The target was a PqqD family protein, or possibly one domain of it, from an unclassified Sphingobacterium.

Target sequence: MKIRSELTLRKIGDDYLIVEPDQGMVDFSRVFSLNHTAAYLFTQLQGKEFEMESAQMLLKERYGITEDVADRDSKTIIGLFRKENLLYP

Starting nanobody sequence: QVQLAETGGGLVQPGGARTLSCAASESLESIYLMGWYRQAPGKPRELVAEINRDGSTRYGDSLKGRFTISRDNAANTVNLQMNNLAPEDTALYYCNAIKRGRFLSRGYWGQGTQVTVSS

Modelled complex:
Amino acid sequence: MKIRSELTLRKIGDDYLIVEPDQGMVDFSRVFSLNHTAAYLFTQLQGKEFEMESAQMLLKERYGITEDVADRDSKTIIGLFRKENLLYP
Amino acid sequence: QVQLAETGGGLVQPGGARTLSCAASESLESIYLMGWYRQAPGKPRELVAEINRDGSTRYGDSLKGRFTISRDNAANTVNLQMNNLAPEDTALYYCNAIKRGRFLSRGYWGQGTQVTVSS
């Protein structure tokens, strides 16, 4: 899996807005923002070919959570990235 | 998914006032941020006003205190009071809502309502 390399994050309040380069601004028809946890995975995994286990390990190390919580949350976050077309096909 | 319906647009004389209303299909308590944007022909869409769930507000720089945003949680509406309207305020006005998820927040847009200030 690989996160689209052209996407950038801009911090707005406590959240991180996904910005596409062609507009320099968020596409107003499809506004997405990530919380700090999802943004952490985005920034750590972008530019890499990764597997689901990499996302799980990043959450475990960063937040000191149990393996079951890290597995569930990583699958949820990466599933959202796929659903919202943040990953290459 | 949140559906937004704008009302209150139309033709207005210069110096006039108008209130735009945006009805949400969900309780405003589940919506983190609501706001109004506008787009004039050939221009980018710009922030007019936004209001957080806690009631704090933010306004676009060019409005000079002429506009006031408010929320009515019981009616599930967000209202934009526009005063001292001028021809440069002519635009399509869009309602926007940000619904907060656990990891991702998603934005929704209305279809827009046209405000036209006669010259």
């Amino acid at each position: 899996m690989k996160i689209r390399s052209e996407l950038t994050l801009r911090k707005i309040g406590d959240d991180y807005l996904i910005v596409e380069p062609d507009q320099g601004m968020v596409d107003f028809s499809r506004v997405f923002s990530l919380n700090h946890t999802a943004a952490y995975l985005f920034t750590q995994l972008q530019g890499k070919e990764f597997e689901m286990e990499s996302a799980q390990m990043l959450l475990k190390e960063r937040y000191g959570i149990t393996e079951d919580v890290a597995d569930r949350d990583s699958k949820t976050i990466i599933g959202l990235f796929r659903k919202e077309n943040l990953l290459y096909p | 998914q949140v559906q937004l319906a704008e009302t209150g647009g139309g033709l207005v004389q210069p110096g006039g006032a108008r209130t735009l209303s945006c009805a949400a299909s969900e309780s405003l308590e589940s919506i983190y941020l609501m706001g109004w944007y506008r787009q004039a022909p050939g221009k980018p869409r710009e922030l007019v006003a936004e209001i957080n769930r806690d009631g704090s507000t933010r306004y676009g720089d060019s409005l000079k205190g002429r506009f006031t945003i408010s929320r009515d949680n019981a009616a599930n509406t967000v209202n934009l009071q526009m005063n001292n309207l001028a021809p440069e305020d002519t635009a399509l006005y869009y309602c926007n809502a940000i619904k907060r998820g656990r990891f991702l927040s998603r934005g929704y847009w209305g279809q827009g309502t046209q405000v036209t200030v006669s010259s």

The site comprised strand residues D15 and S29 to L34, loop residues F28 and N35, and helical residues T37, A38, R72, D73, T76, I77 and L80. Numbering is sequential along each chain, not by an antibody scheme. All structures and binding effects were computed rather than measured. Each design was compared with the parent sequence, meaning the best one so far. Initially this was the starting nanobody, which could not be placed reliably on the target.

The first design combined R100V and F103Y in the binder's third complementarity-determining region (CDR3), and was expected to weaken binding. One mutation removed a positive charge and the other added a hydroxyl to an aromatic ring. Neither parent nor variant had a dependable binding mode, so contacts could not explain the decline.

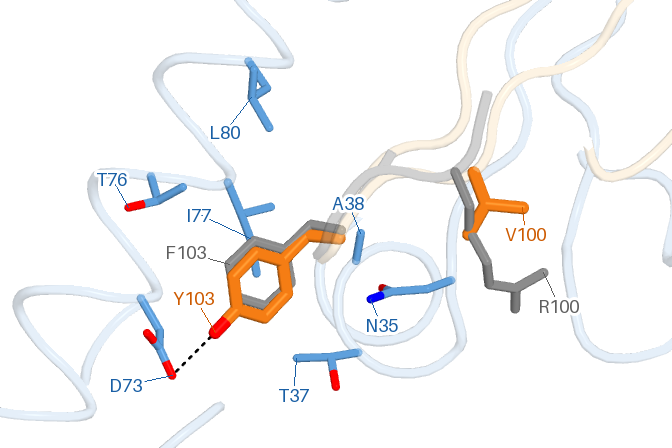
R100V and F103Y are shown with target N35, T37, D73, T76 and I77, with old side chains in gray, new ones in orange and target residues in blue. Only one of the repeated predictions is pictured each time, with dashes for its possible hydrogen bonds; only those that persist from model to model count as bonds in the text.

The S105Y variant was predicted to bind worse and was dropped. A small CDR3 side chain had become a bulky aromatic one, but the binder's placement remained uncertain and no particular clash could be identified.

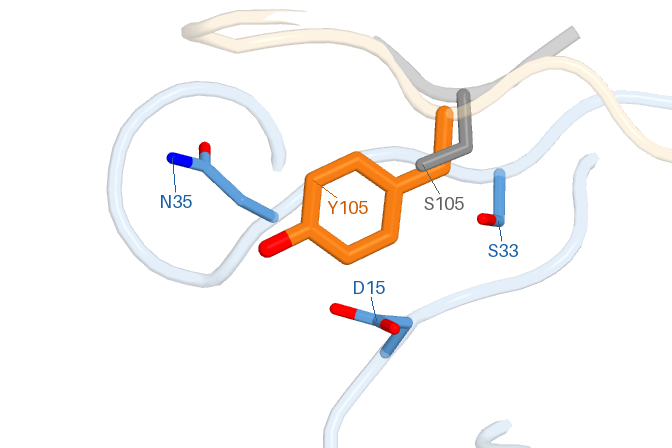
S105Y is shown with target D15, S33 and N35.

Introduced into this binder, L104N was a predicted improvement for binding. A well-defined complex now appeared, with N104 resting against target F32 and L80 and nearby CDR3 backbone hydrogen-bonded to the target's strand. Since leucine would ordinarily suit such hydrophobic neighbors, the polar asparagine may have helped by favoring a suitable loop conformation. This design became the parent sequence.

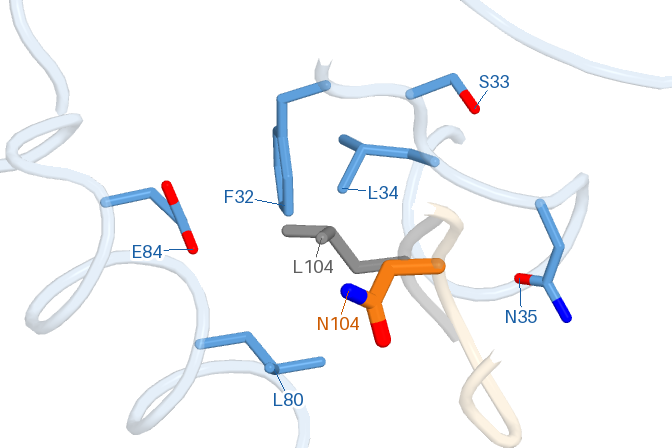
L104N is shown with target F32, L34 and L80.

No effect on affinity was expected from N104H. Histidine lay against target F32 and L80 just as asparagine had, suggesting that the position could accommodate a somewhat larger polar group. The parent kept N104.

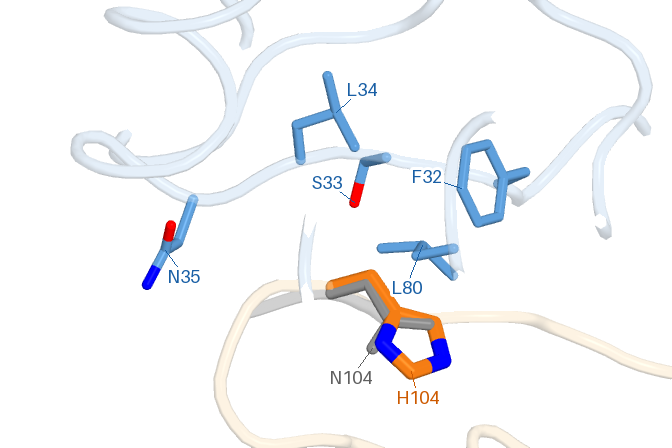
N104H is shown with target F32, L34 and L80.

When F103N and S105Q were made together, predicted binding fell sharply. In the parent, F103 sat against target N35, T37, D73, T76 and I77 and shared a backbone hydrogen bond with N35, while the backbone of S105 paired with that of target S33. The variant could no longer be positioned with confidence. Losing the ring or enlarging the serine could each have been responsible, and neither mutation was kept.

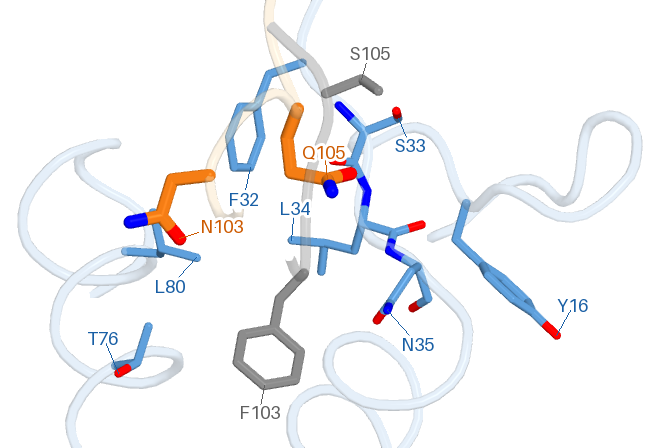
F103N and S105Q are overlaid on the parent's pose, with target F32, S33, N35 and T76.

The design carrying R102K and S105P showed much poorer predicted binding. Binder R102 had formed a salt bridge with target D73, close to the like-charged R72, and a hydrogen bond to N35 involving backbone. Lysine preserved the charge, though not arginine's hydrogen-bonding geometry. Proline lacks an amide hydrogen and may have disrupted the pairing with target S33. No clear complex remained, and the pair was set aside.

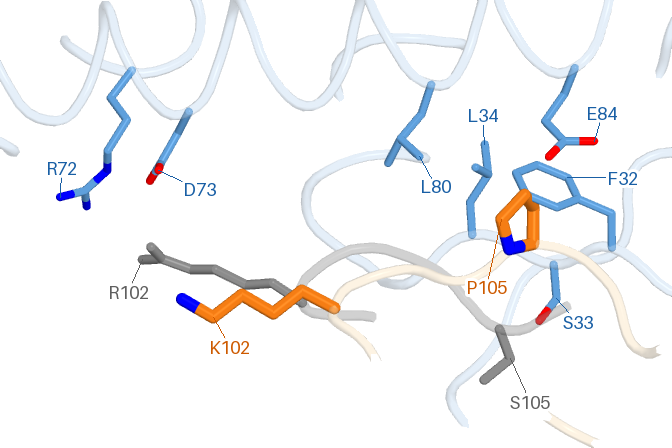
R102K and S105P are overlaid on the parent's pose, with target S33, R72 and D73.

There was reason to expect that R102I with F103L would make binding far weaker. Isoleucine could not form a salt bridge with target D73, and leucine offered the helical surface around T76 and I77 less area than a phenyl ring. The binding mode became uncertain, although the two effects could not be separated. The parent was unchanged.

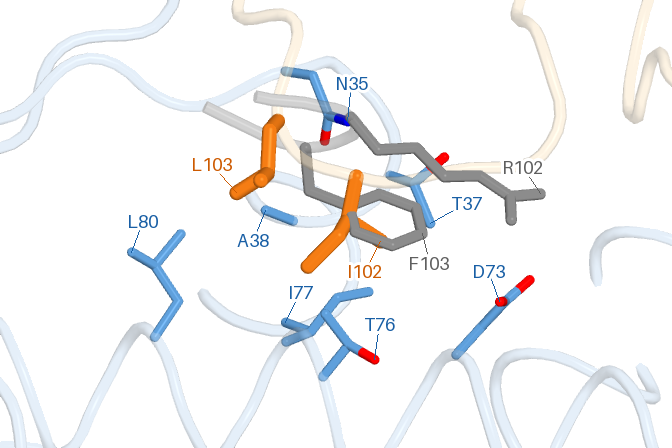
R102I and F103L are shown with target N35, D73, T76 and I77.

The variant with F103N and G107L was predicted to bind much worse and was discarded. Binder G107 had paired with target V31 through the backbone, which leucine could in principle also do. As in the earlier design containing F103N, the defined complex disappeared. That pointed toward loss of the ring, without ruling out a contribution from G107L.

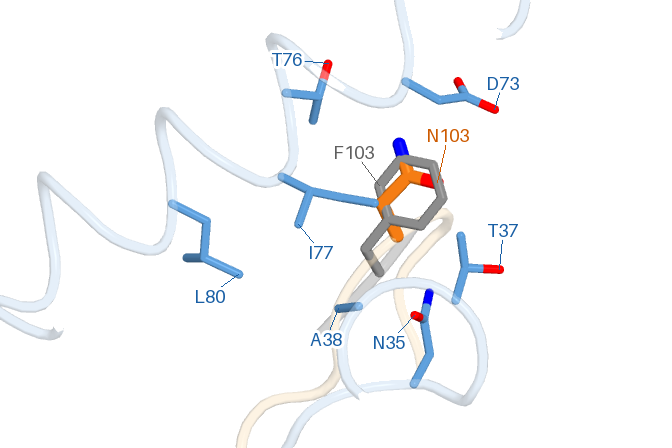
F103N is shown with target N35, T37, D73, T76 and I77.

Introduced together, R100I and R106I were a major predicted setback for binding. Binder R100 had made no persistent contact with the target, whereas R106 had lain against target F32 and E84 and formed a salt bridge with the latter. The variant had no reliable placement and was not kept. This design alone could not show which mutation mattered.

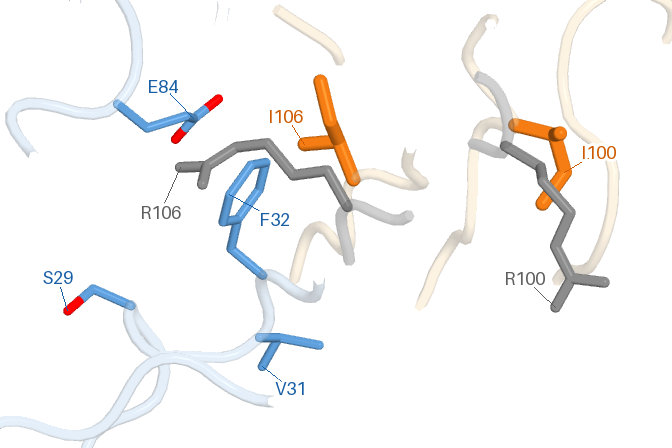
R100I and R106I are overlaid on the parent's pose, with target V31, F32 and E84.

The expected effect of F103I plus S105G on affinity was strongly detrimental. These mutations altered the residues whose backbones bonded to target N35 and S33, and the binder's position became ill defined. Isoleucine may have fitted the helical surface poorly, while glycine may have made the paired segment too flexible. Both were discarded.

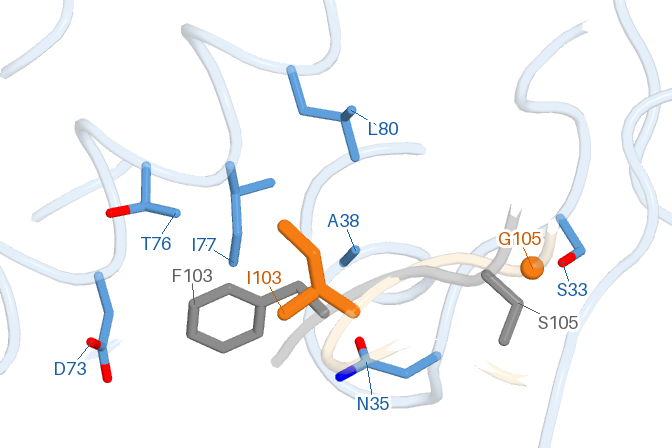
F103I and S105G are shown with target S33, N35, T76 and I77.

With S105I alone, computed binding dropped steeply. The parent's contact with target S33 had been between backbones, yet changing the side chain was enough to lose the defined complex. Isoleucine generally suits strands, so its bulk or its lack of a hydroxyl was a likelier cause, consistent with the earlier result for tyrosine. S105 was retained.

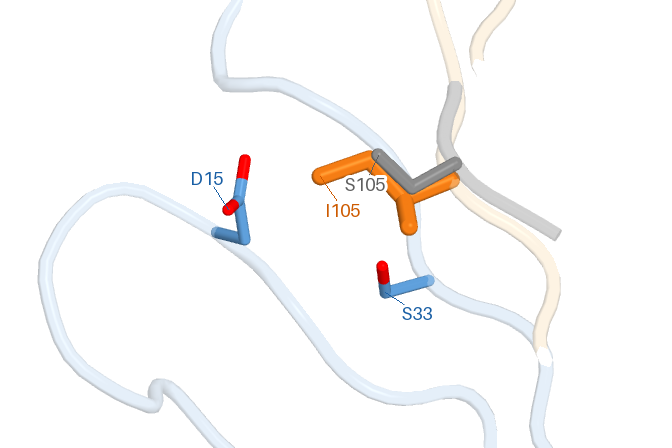
S105I is shown with target D15 and S33.

The R102G variant showed far poorer predicted binding. Glycine removed the side chain that had paired with target D73 and added flexibility, leaving no trustworthy binding mode. Together with the designs containing lysine or isoleucine here, this suggested that arginine was valuable despite the nearby positive charge of target R72. It stayed in the parent.

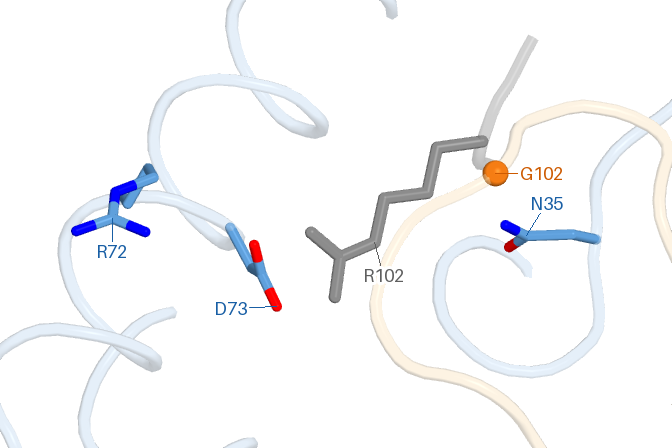
R102G is shown with target N35, R72 and D73.

There was reason to expect that R106I alone would make binding much stronger. The salt bridge with target E84 was lost, and isoleucine instead nestled against target R30 and F32. Binder Y108 also met R30, the backbone of framework residue W109 paired with that of target S29, and S105 gained a further hydrogen bond to S33. A β-branched, hydrophobic residue probably favored an extended strand and so lengthened the pairing. This design became the parent sequence.

The result also implicated R100I in the earlier decline of the double mutant, alone or in combination with R106I. Target contacts did not explain that effect, since R100 had no lasting ones.

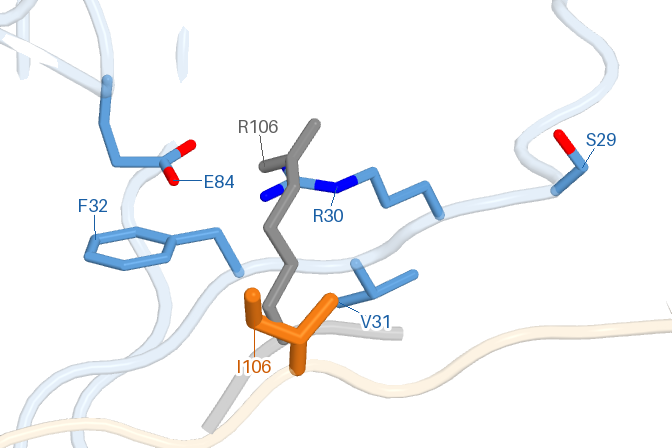
R106I is shown with target S29, R30, F32 and E84.

The design combining L33A in CDR1 with G107Q in CDR3 was predicted to bind better. Binder position 33 made no consistent target contact before or after, and Q107 preserved glycine's backbone hydrogen bond with target V31. Replacing glycine may have steadied the strand, but the contacts revealed no cause and neither mutation was tested alone. Both entered the parent sequence.

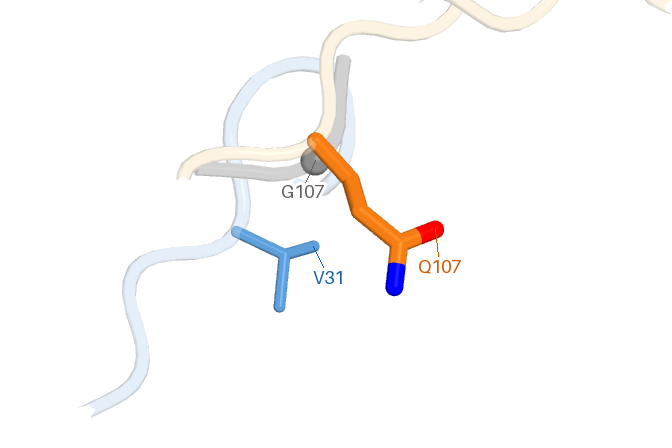
G107Q is shown with target V31.

Introduced into this parent, N104M was a large predicted setback for binding. Methionine reached target L34 as well as F32 and L80, but the surrounding interface shifted. Binder I106 and Y108 gained contacts with target E84, while binder K99 came close to the like-charged target K83. Meanwhile, F103 no longer rested against target N35, I106 left R30, and S105 lost its additional hydrogen bond to S33. The longer hydrophobic side chain apparently displaced the loop, so N104 was kept.

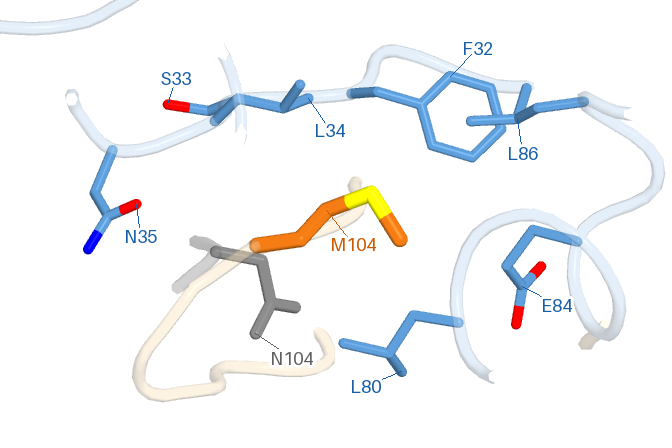
N104M is shown with target F32, L34, L80 and E84.

The expected effect of F103I alone on affinity was strongly detrimental. Isoleucine maintained the backbone hydrogen bond with target N35, still touched T76 and I77, and reached L80. However, it lost the ring's close fit against N35, T37 and D73. Hydrophobicity alone therefore seemed insufficient to cover this surface, and the parent kept F103.

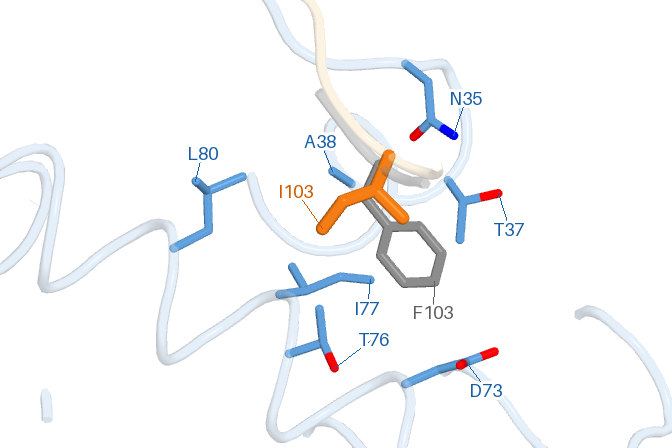
F103I is shown with target N35, T37, D73, T76, I77 and L80.

The best design overall carried L33A, L104N, R106I and G107Q. It had a confidently modelled interface and was predicted to bind far better than the starting nanobody.

Final sequence: QVQLAETGGGLVQPGGARTLSCAASESLESIYAMGWYRQAPGKPRELVAEINRDGSTRYGDSLKGRFTISRDNAANTVNLQMNNLAPEDTALYYCNAIKRGRFNSIQYWGQGTQVTVSS

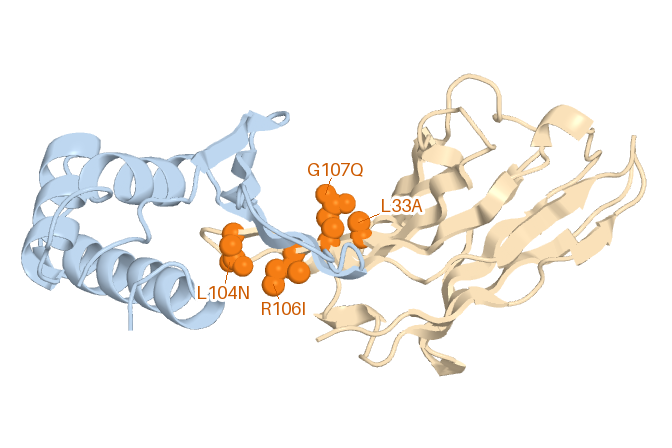
The final complex is shown with the target in pale blue, the binder in pale orange and the mutated side chains as orange spheres.

For this target, the predictions favored an extended binder segment, from R102 to W109, running along the target's strand. Binder residues F103, S105, Q107 and W109 paired through their backbones with target N35, S33, V31 and S29, respectively. At one end, the preferred side chains were arginine at binder position 102, opposite target D73, and phenylalanine at 103, against the helical surface around T37, T76 and I77. Position 104 favored polar asparagine or histidine beside target F32 and L80, and 105 was best left as a small serine. Isoleucine at 106 suited target R30 and F32, with binder Y108 also resting against R30. Glutamine at 107 was favorable in combination with L33A.

The predictions argued against removing the arginine at 102 or the ring at 103, placing leucine or methionine at 104, or adding bulk at 105. They also advised caution in replacing binder R100, despite its lack of lasting target contacts. Preserving and extending the strand pairing appeared to matter more than keeping the salt bridge to target E84.